A lone tryptophan, set on a strand among tyrosines, isoleucines and many acidic residues, is the most distinctive feature of this binding site. The target is UPF0225 protein O0V09_01700 from Spongiibacteraceae, and its partner is a helical minibinder of 92 residues.

Target: MTTATALCPCGSNKNFADCCQPLLAGEQQAETAEQLMRSRYSAFCQHDVDYLIATHHPSKHEHDDKEQLRQTLASCRWLQLKIVQALQGQADDDSGTVEFIAVYEENKQLFQLCEKSSFIKEDGRWYYLDGIISNSHQAHAAKLGRNDPCWCGSGKKFKKCHG

Starting binder: QELDPSDFSNEELANRAVARRGPGAVARFFIAMGSESIIRMMLRYLSLRNLRRLYRALERELERSRDPEERALIRRILEAVAQQIERKRRQQ

In silico complex, binder last:
């Protein structure tokens, strides 16, 4: 679990307590689509199923959402989020899109998820609606051995960096 | 042309991809992608009919495969498809 003094997993370079933690705790609501996207990514990292369901638009809810989310969260270790672009989705907007790249590990392989996500604001609250997986990035398995260079470009071996 | 991850971004696109390219091409595409988590996200969009077609195509791919890592992946995908089939049945 990310501590309050640790950097936020969303990649904002703010402390968790000053970034996503108040949103996950229910103390604040996202003011922009990008802020919601970052908080949902942090919820993936924290395995916060309730937050993910609560911020997913009610029209998209399904009976077994909790079970399905738990399975997805158990299989992935989320490593990095990079926001590529945010179009609209500001405090005074009612809709917006956020394009992002997320890096995750699954079965000792690295993958990228590239998605353009849609958000809407209803009754003063932002919700995630759905997303289009970008065809400009592929979710390919990158097989990294423990002694291979890390994917982050540090020059360190994988086992000494993000292994 | 070739399948792309964006072909599975919603219900309309995903079922169209199976209809246009066939369940065999989709099975091979999923095997090539290799990420169980992204595949599970995409499976949510497929109709019950297309999930069953995909299951059979994946069984054929398992029969042909000789690579232990690929076979393990195909078995995980088969399990994911079976789970999604059961979820869709319960929704009817």
């Amino acid at each position: 679990m990310t501590t309050a003094t640790a950097l936020c997993p969303c990649g904002s370079n703010k402390n968790f307590a000053d970034c996503c933690q108040p949103l996950l705790a229910g103390e604040q609501q996202a003011e922009t689509a990008e802020q919601l996207m970052r908080s949902r990514y942090s919820a993936f990292c924290q395995h916060d199923v309730d937050y993910l369901i609560a911020t997913h638009h009610p029209s998209k809810h399904e009976h077994d959402d909790k079970e399905q989310l738990r399975q997805t969260l158990a299989s992935c270790r989320w490593l990095q989020l990079k926001i590529v672009q945010a179009l609209q989705g500001q405090a005074d907007d009612d809709s917006g899109t956020v394009e992002f790249i997320a890096v995750y590990e699954e079965n000792k392989q690295l993958f990228q998820l590239c998605e353009k996500s849609s958000f809407i604001k209803e009754d003063g609250r932002w919700y995630y609606l759905d997303g289009i997986i970008s065809n400009s990035h592929q979710a390919h398995a990158a097989k990294l051995g423990r002694n291979d260079p890390c994917w982050c470009g540090s020059g360190k071996k994988f086992k000494k960096c993000h292994g | 042309q070739e399948l792309d991850p964006s072909d599975f971004s919603n219900e309309e696109l995903a079922n169209r991809a199976v209809a246009r390219r066939g369940p065999g091409a989709v099975a091979r595409f999923f095997i090539a992608m290799g990420s169980e988590s992204i595949i599970r996200m995409m499976l949510r969009y497929l109709s019950l009919r297309n999930l069953r077609r995909l299951y059979r195509a994946l069984e054929r791919e398992l029969e042909r495969s000789r690579d232990p890592e690929e076979r393990a992946l195909i078995r995980r995908i088969l399990e994911a498809v079976a789970q999604q089939i059961e979820r869709k049945r319960r929704q009817q």

All structures, and the effect of every mutation, are inferred from computer predictions rather than measured. Each step mutates the best binder so far, called the reference, and its mutations carry forward only if the variant ranks higher.

Step 1. Where does the Ile38 to Gln variant stand in predicted binding?

Result: Level with the reference. Ile38, in helix 4, rests against target Tyr104 and Leu113. Glutamine keeps the Leu113 contact and hydrogen bonds to target Tyr104 and the Gln112 backbone, apparently an even trade of nonpolar packing for polar bonds.

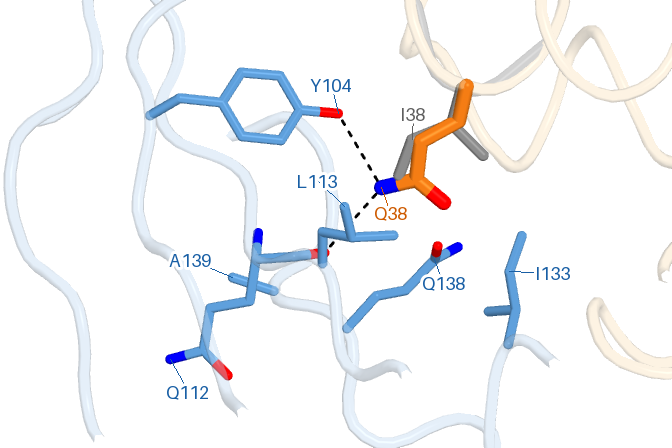
Ile38 to Gln near target Tyr104, Gln112 and Leu113, with the old side chain gray, the new one orange and target residues blue. Only one of the repeated predictions is pictured each time, with dashes for its possible hydrogen bonds; the text goes by what most predictions agree on, which may be fewer bonds.

Step 2. What is the expected outcome of Ser9 to Leu, Ile38 to Thr and Arg87 to Ser?

Result: Probably much diminished binding. In the reference, Ser9 meets target Ile132, Ile38 meets target Tyr104 and Leu113, and Arg87 in helix 6 forms a salt bridge with target Asp64. The variant cannot be placed reliably, so losing that charge pair is only one possible cause.

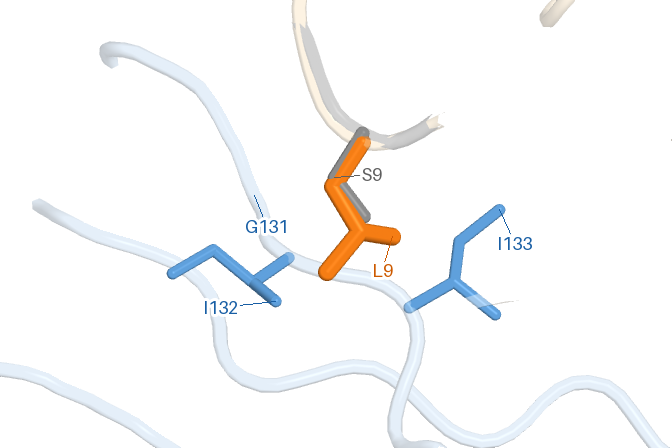
Ser9 to Leu near target Ile132 and Ile133, with the variant laid onto the earlier pose.

Step 3. With Ala32 to Phe, Arg44 to Tyr and Gln84 to Tyr, would the complex be more or less stable?

Result: Far less stable, by prediction. Ala32 and Gln84 contribute little contact, but the binder's Arg44 pairs with target Glu62 and Asp65. Tyrosine cannot supply its charge, which may matter, though the variant's position is too uncertain to tell.

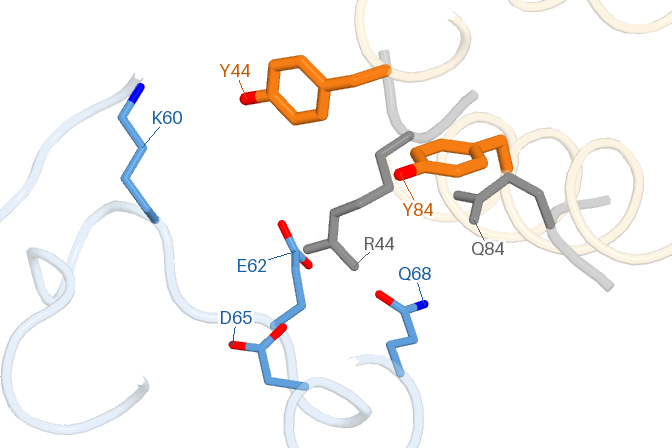
Arg44 to Tyr and Gln84 to Tyr near target Glu62, Asp65 and Gln68.

Step 4. Does Ser37 to Phe represent an improvement in predicted binding?

Result: Yes, an improvement, and Phe37 joins the reference. The serine, in helix 4, hydrogen bonds to target Ser75 and Glu106. Phenylalanine retains only the backbone bond to Glu106, but lays its ring against target Thr72, Leu73, Cys76, Trp78 and Tyr104. Covering this largely nonpolar patch seems to outweigh the losses, which include helix 1 contacts as the binder shifts.

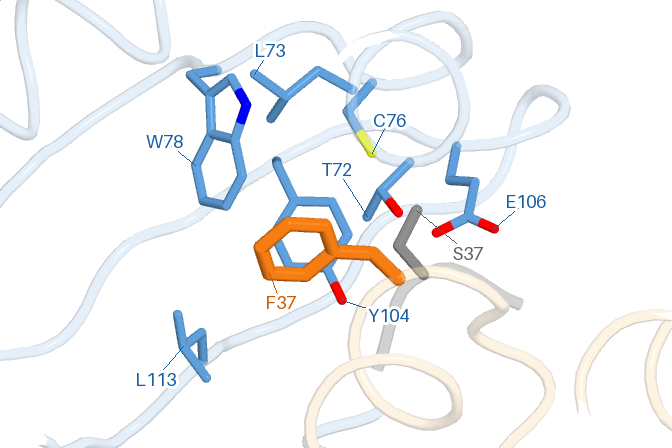
Ser37 to Phe near target Cys76, Trp78 and Tyr104.

Step 5. After Phe37 to Gly, is the binder expected to attach better?

Result: No, it is predicted to attach less well. Glycine preserves the backbone bond to target Glu106 but has no side chain to cover the patch. The binder shifts and helix 1 regains target Ile132 and Ile133, which apparently cannot make up for the ring.

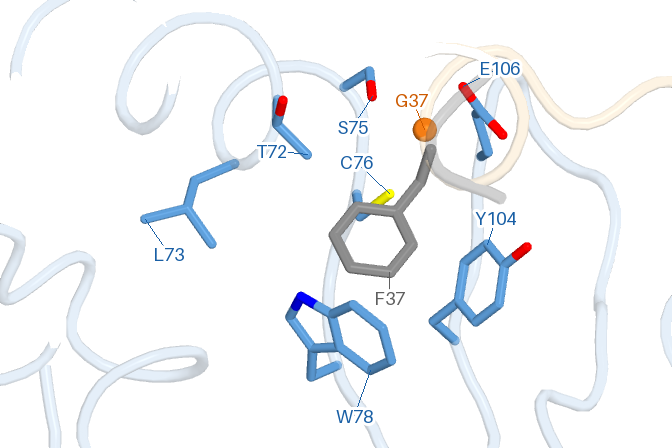
Phe37 to Gly near target Trp78, Tyr104 and Glu106.

Step 6. Is the Met41 to Arg variant a stronger binder?

Result: Yes, predicted to be far stronger, and it becomes the reference. Both side chains reach from helix 4 to lie against target Ile133, but arginine adds a salt bridge to target Glu115. Its long stem and charged tip likely suit this mixed surface. The binder's Pro5, Ser6 and Ser9 also engage target Ile132 and Ile133.

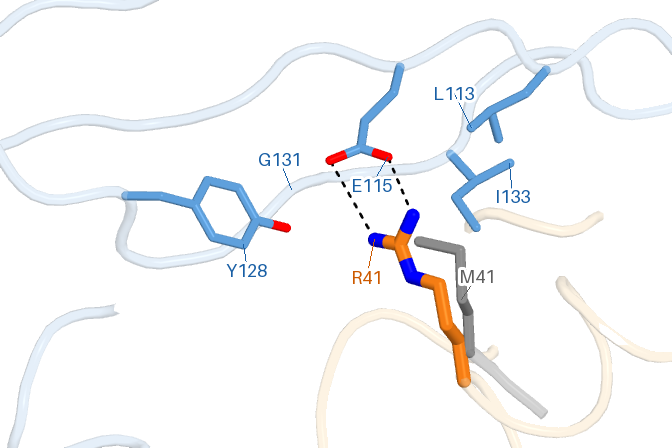
Met41 to Arg near target Glu115, Tyr128 and Ile133.

Step 7. Where do Pro5 to Leu, Phe37 to Met and Arg41 to Tyr leave predicted binding?

Result: Behind the reference. Leu5 still meets target Ile133, and Met37 keeps the ring's partners except target Phe44, a contact present in the current reference. Tyr41 loses the bridge to target Glu115 and only grazes Tyr128. That loss is a plausible cause, but it is not isolated.

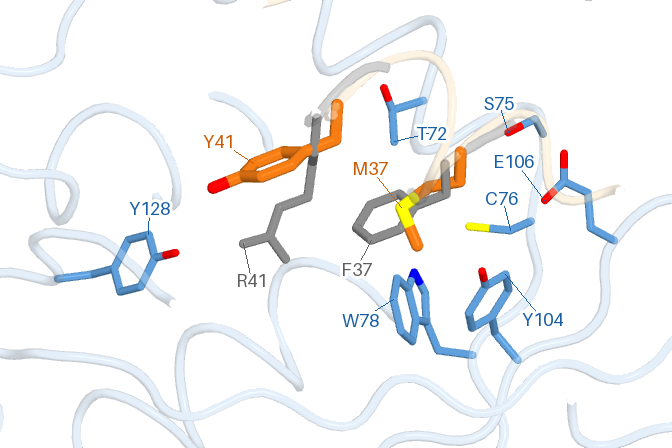
Phe37 to Met and Arg41 to Tyr near target Trp78, Tyr104 and Tyr128.

Step 8. What should we expect from Ser9 to Trp, Ser35 to Met and Phe37 to Val?

Result: Much diminished binding is predicted. Trp9 stays on target Ile132. In the loop before helix 4, Met35 gains packing but gives up serine's hydrogen bonds to target Tyr104 and Glu106, while the short Val37 misses target Phe44 and Trp78. Either loss could contribute.

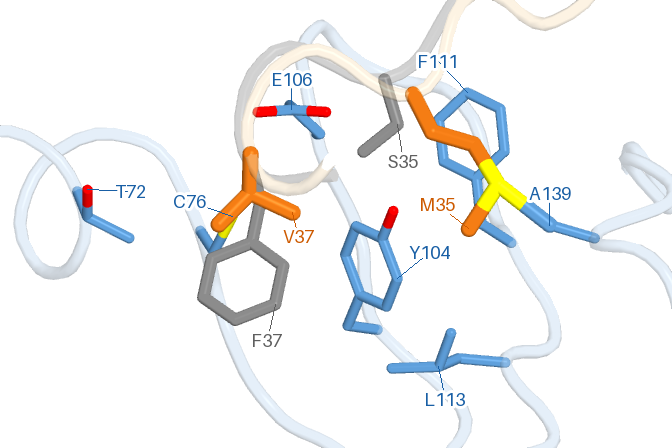
Phe37 to Val and Ser35 to Met near target Tyr104, Glu106 and Phe111.

Step 9. Would Asp4 to Glu, Pro5 to Val and Met33 to Pro make the complex more or less stable?

Result: Far less stable, as modelled. Position 4 has no lasting contact either way, and position 5 moves from target Ile133 to Asn135. Pro33 loses a backbone hydrogen bond to target Gln138 and, lacking an amide hydrogen, may also disturb helix 3.

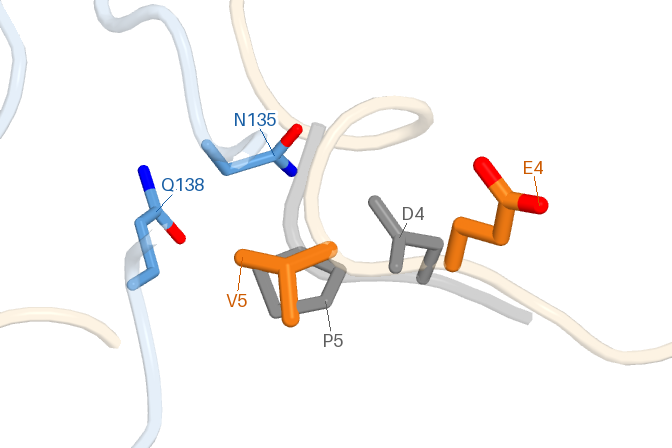
Pro5 to Val and Asp4 to Glu near target Asn135 and Gln138, with the old binder laid onto the new pose.

Step 10. Does Ile38 to Gln improve on the present reference?

Result: No, predicted binding is neither better nor worse. Glutamine again replaces packing against target Tyr104 with hydrogen bonds to it and the Gln112 backbone. The cost of taking an amide out of water may cancel the gain.

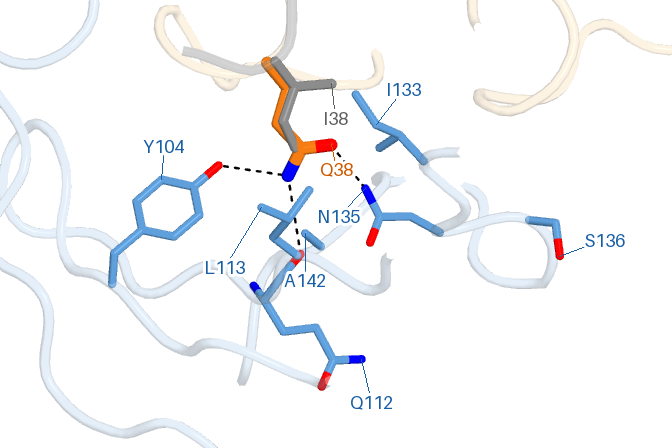
Ile38 to Gln near target Tyr104, Gln112 and Leu113.

Step 11. After Asp4 to Leu, Phe37 to Leu and Arg44 to Asp, does the binder attach better?

Result: No, it is predicted to attach far less well. Position 4 remains unengaged, and Leu37 reaches target Trp78 but loses Phe44 and Tyr104. The binder's Asp44 forfeits the salt bridge to target Glu62 and brings negative charge toward an acidic region, plausibly adding repulsion.

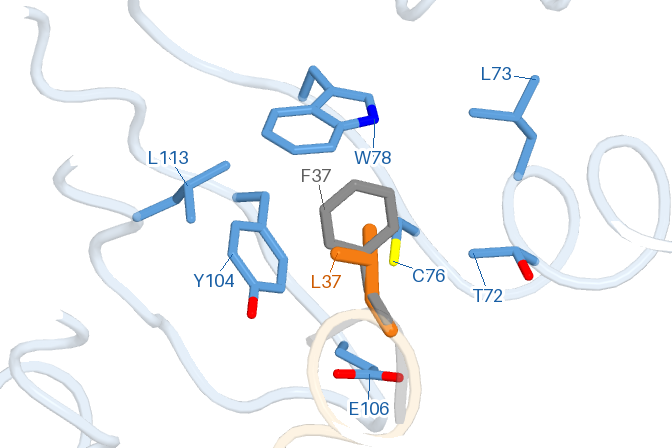
Phe37 to Leu near target Cys76, Trp78 and Tyr104.

Step 12. Is the Ile38 to Leu variant a stronger binder?

Result: No, it is expected to bind about as well. Leucine leaves target Tyr104 and Leu113 for Ser136, suggesting that isoleucine's particular fit is dispensable.

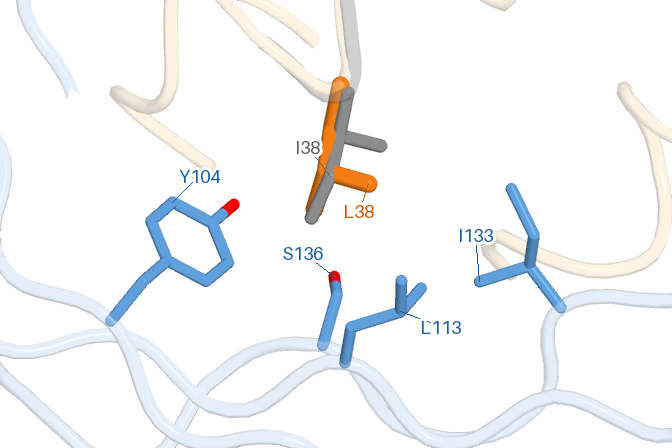
Ile38 to Leu near target Tyr104, Leu113 and Ser136.

Step 13. Where does Tyr55 to Arg stand in predicted binding?

Result: Level with the reference. Neither side chain at this helix 5 position holds a contact with the target, so the added charge presumably finds no partner.

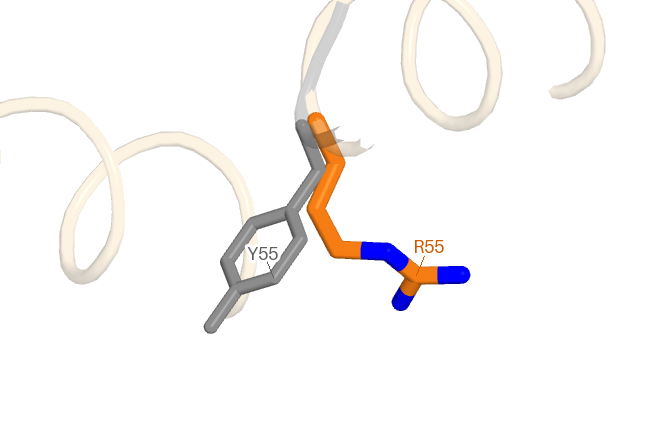
Tyr55 to Arg, with no target residue near enough to draw.

Step 14. What is the expected outcome of Arg87 to Lys?

Result: Probably unchanged binding. In this reference, Arg87 bridges to target Glu62 and Asp65 and hydrogen bonds to Gln68. Lysine does the same, suggesting that positive charge matters more here than the shape of the tip.

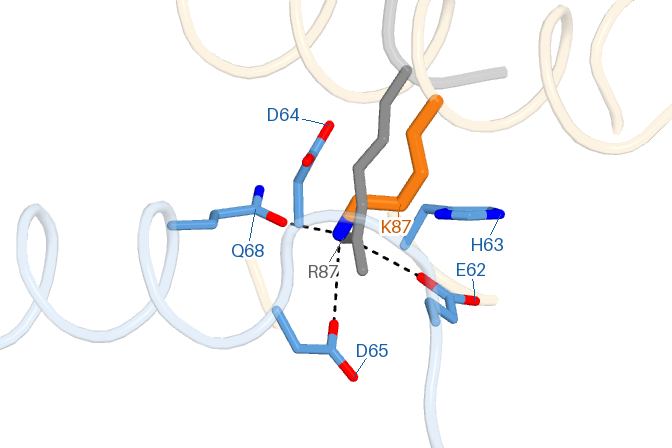
Arg87 to Lys near target Glu62, Asp65 and Gln68.

Step 15. With Phe37 to Ala, Arg40 to Met and Arg44 to Val, would the complex be more or less stable?

Result: Far less stable, by prediction. Ala37 retains just the backbone bond to target Glu106, Met40 only brushes target Thr72 where arginine rests against it, and Val44 cannot pair with target Glu62. Helix 4 loses packing and charge together, so their shares cannot be separated.

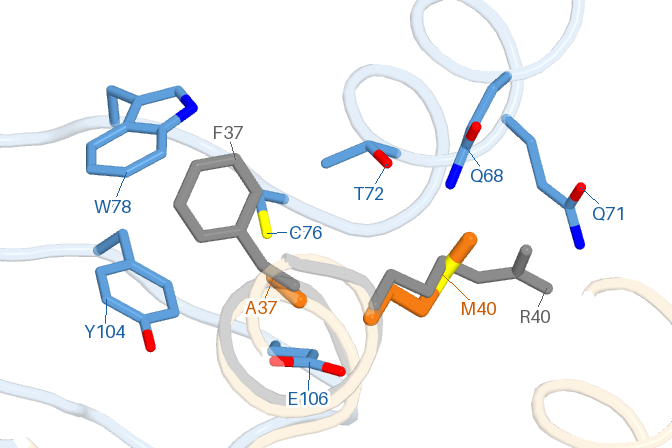
Phe37 to Ala and Arg40 to Met near target Thr72, Trp78 and Glu106.

Step 16. Do Ile38 to Gln, Met42 to Leu and Glu63 to Pro improve predicted binding?

Result: Yes, an improvement, and all three carry forward. Gln38 bonds to target Tyr104 and Gln112 as in step 10, where alone it makes no difference. Leu42 only skims target Ile133, and Pro63 in helix 5 has no lasting target contact. Elsewhere, the binder's Asp4 gains hydrogen bonds to target Asn135, but the mutated residues' own contacts do not explain the result.

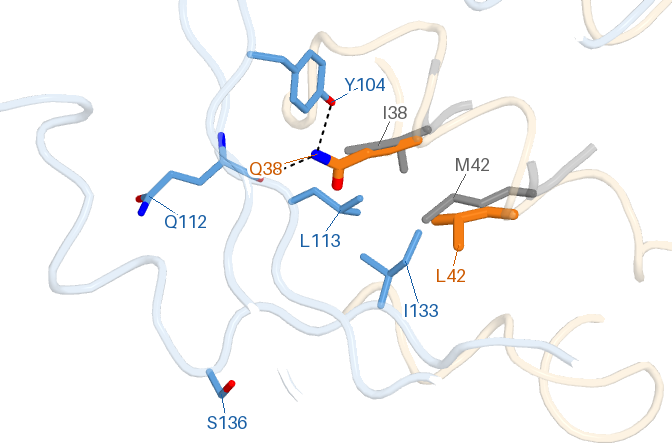
Ile38 to Gln and Met42 to Leu near target Tyr104, Gln112 and Ile133.

Step 17. After Gln38 to Glu, does the binder attach better?

Result: No, it is predicted to attach far less well. The hydrogen bonds to target Tyr104 and the Gln112 backbone disappear, as do those from the binder's Asp4 to target Asn135. Since isoleucine and leucine manage without glutamine's bonds, the likelier problem is negative charge in a partly nonpolar spot.

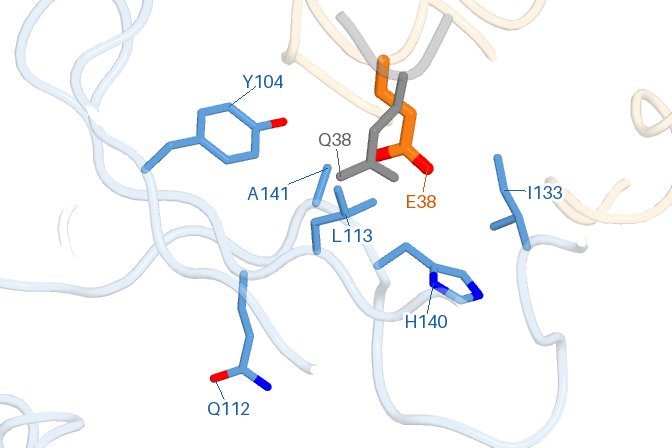
Gln38 to Glu near target Tyr104, Gln112 and Leu113.

The best design overall comes from step 16. It carries Phe37, Gln38, Arg41, Leu42 and Pro63, ranks far above the start, and has a confidently predicted interface.

Final binder: QELDPSDFSNEELANRAVARRGPGAVARFFIAMGSEFQIRRLLRYLSLRNLRRLYRALERELPRSRDPEERALIRRILEAVAQQIERKRRQQ

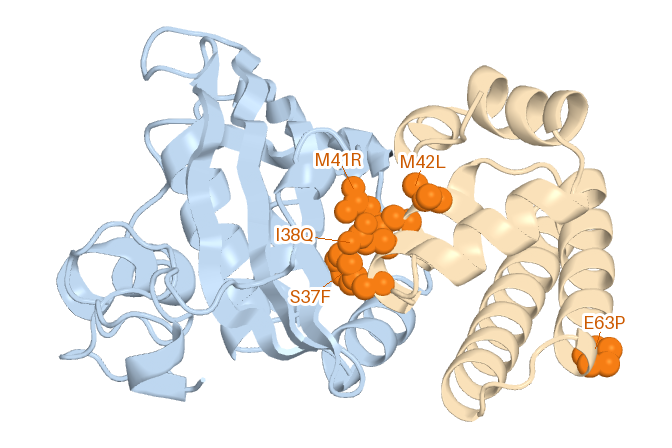
The whole final complex, with the target pale blue, the binder pale orange and side chains that differ from the start as orange spheres.

Against this target, the predictions favor an interface built around helix 4. The clearest preferences are a large nonpolar ring at binder position 37, against target Phe44, Cys76 and Trp78, and arginine at 41, pairing with target Glu115 while lying on Ile133. Position 38 accepts uncharged isoleucine, leucine or glutamine.

Around that core, the predictions favor positive charge at binder positions 44 and 87, facing target Glu62, Asp64 and Asp65, with lysine serving equally at 87. They also favor a small hydrogen bonding residue at 35, beside target Tyr104 and Glu106. These preferences rest mostly on combined mutations and are less certain. The changes to avoid are removing the ring at 37, putting negative charge at 38 and, more tentatively, replacing Arg44 or placing proline at 33.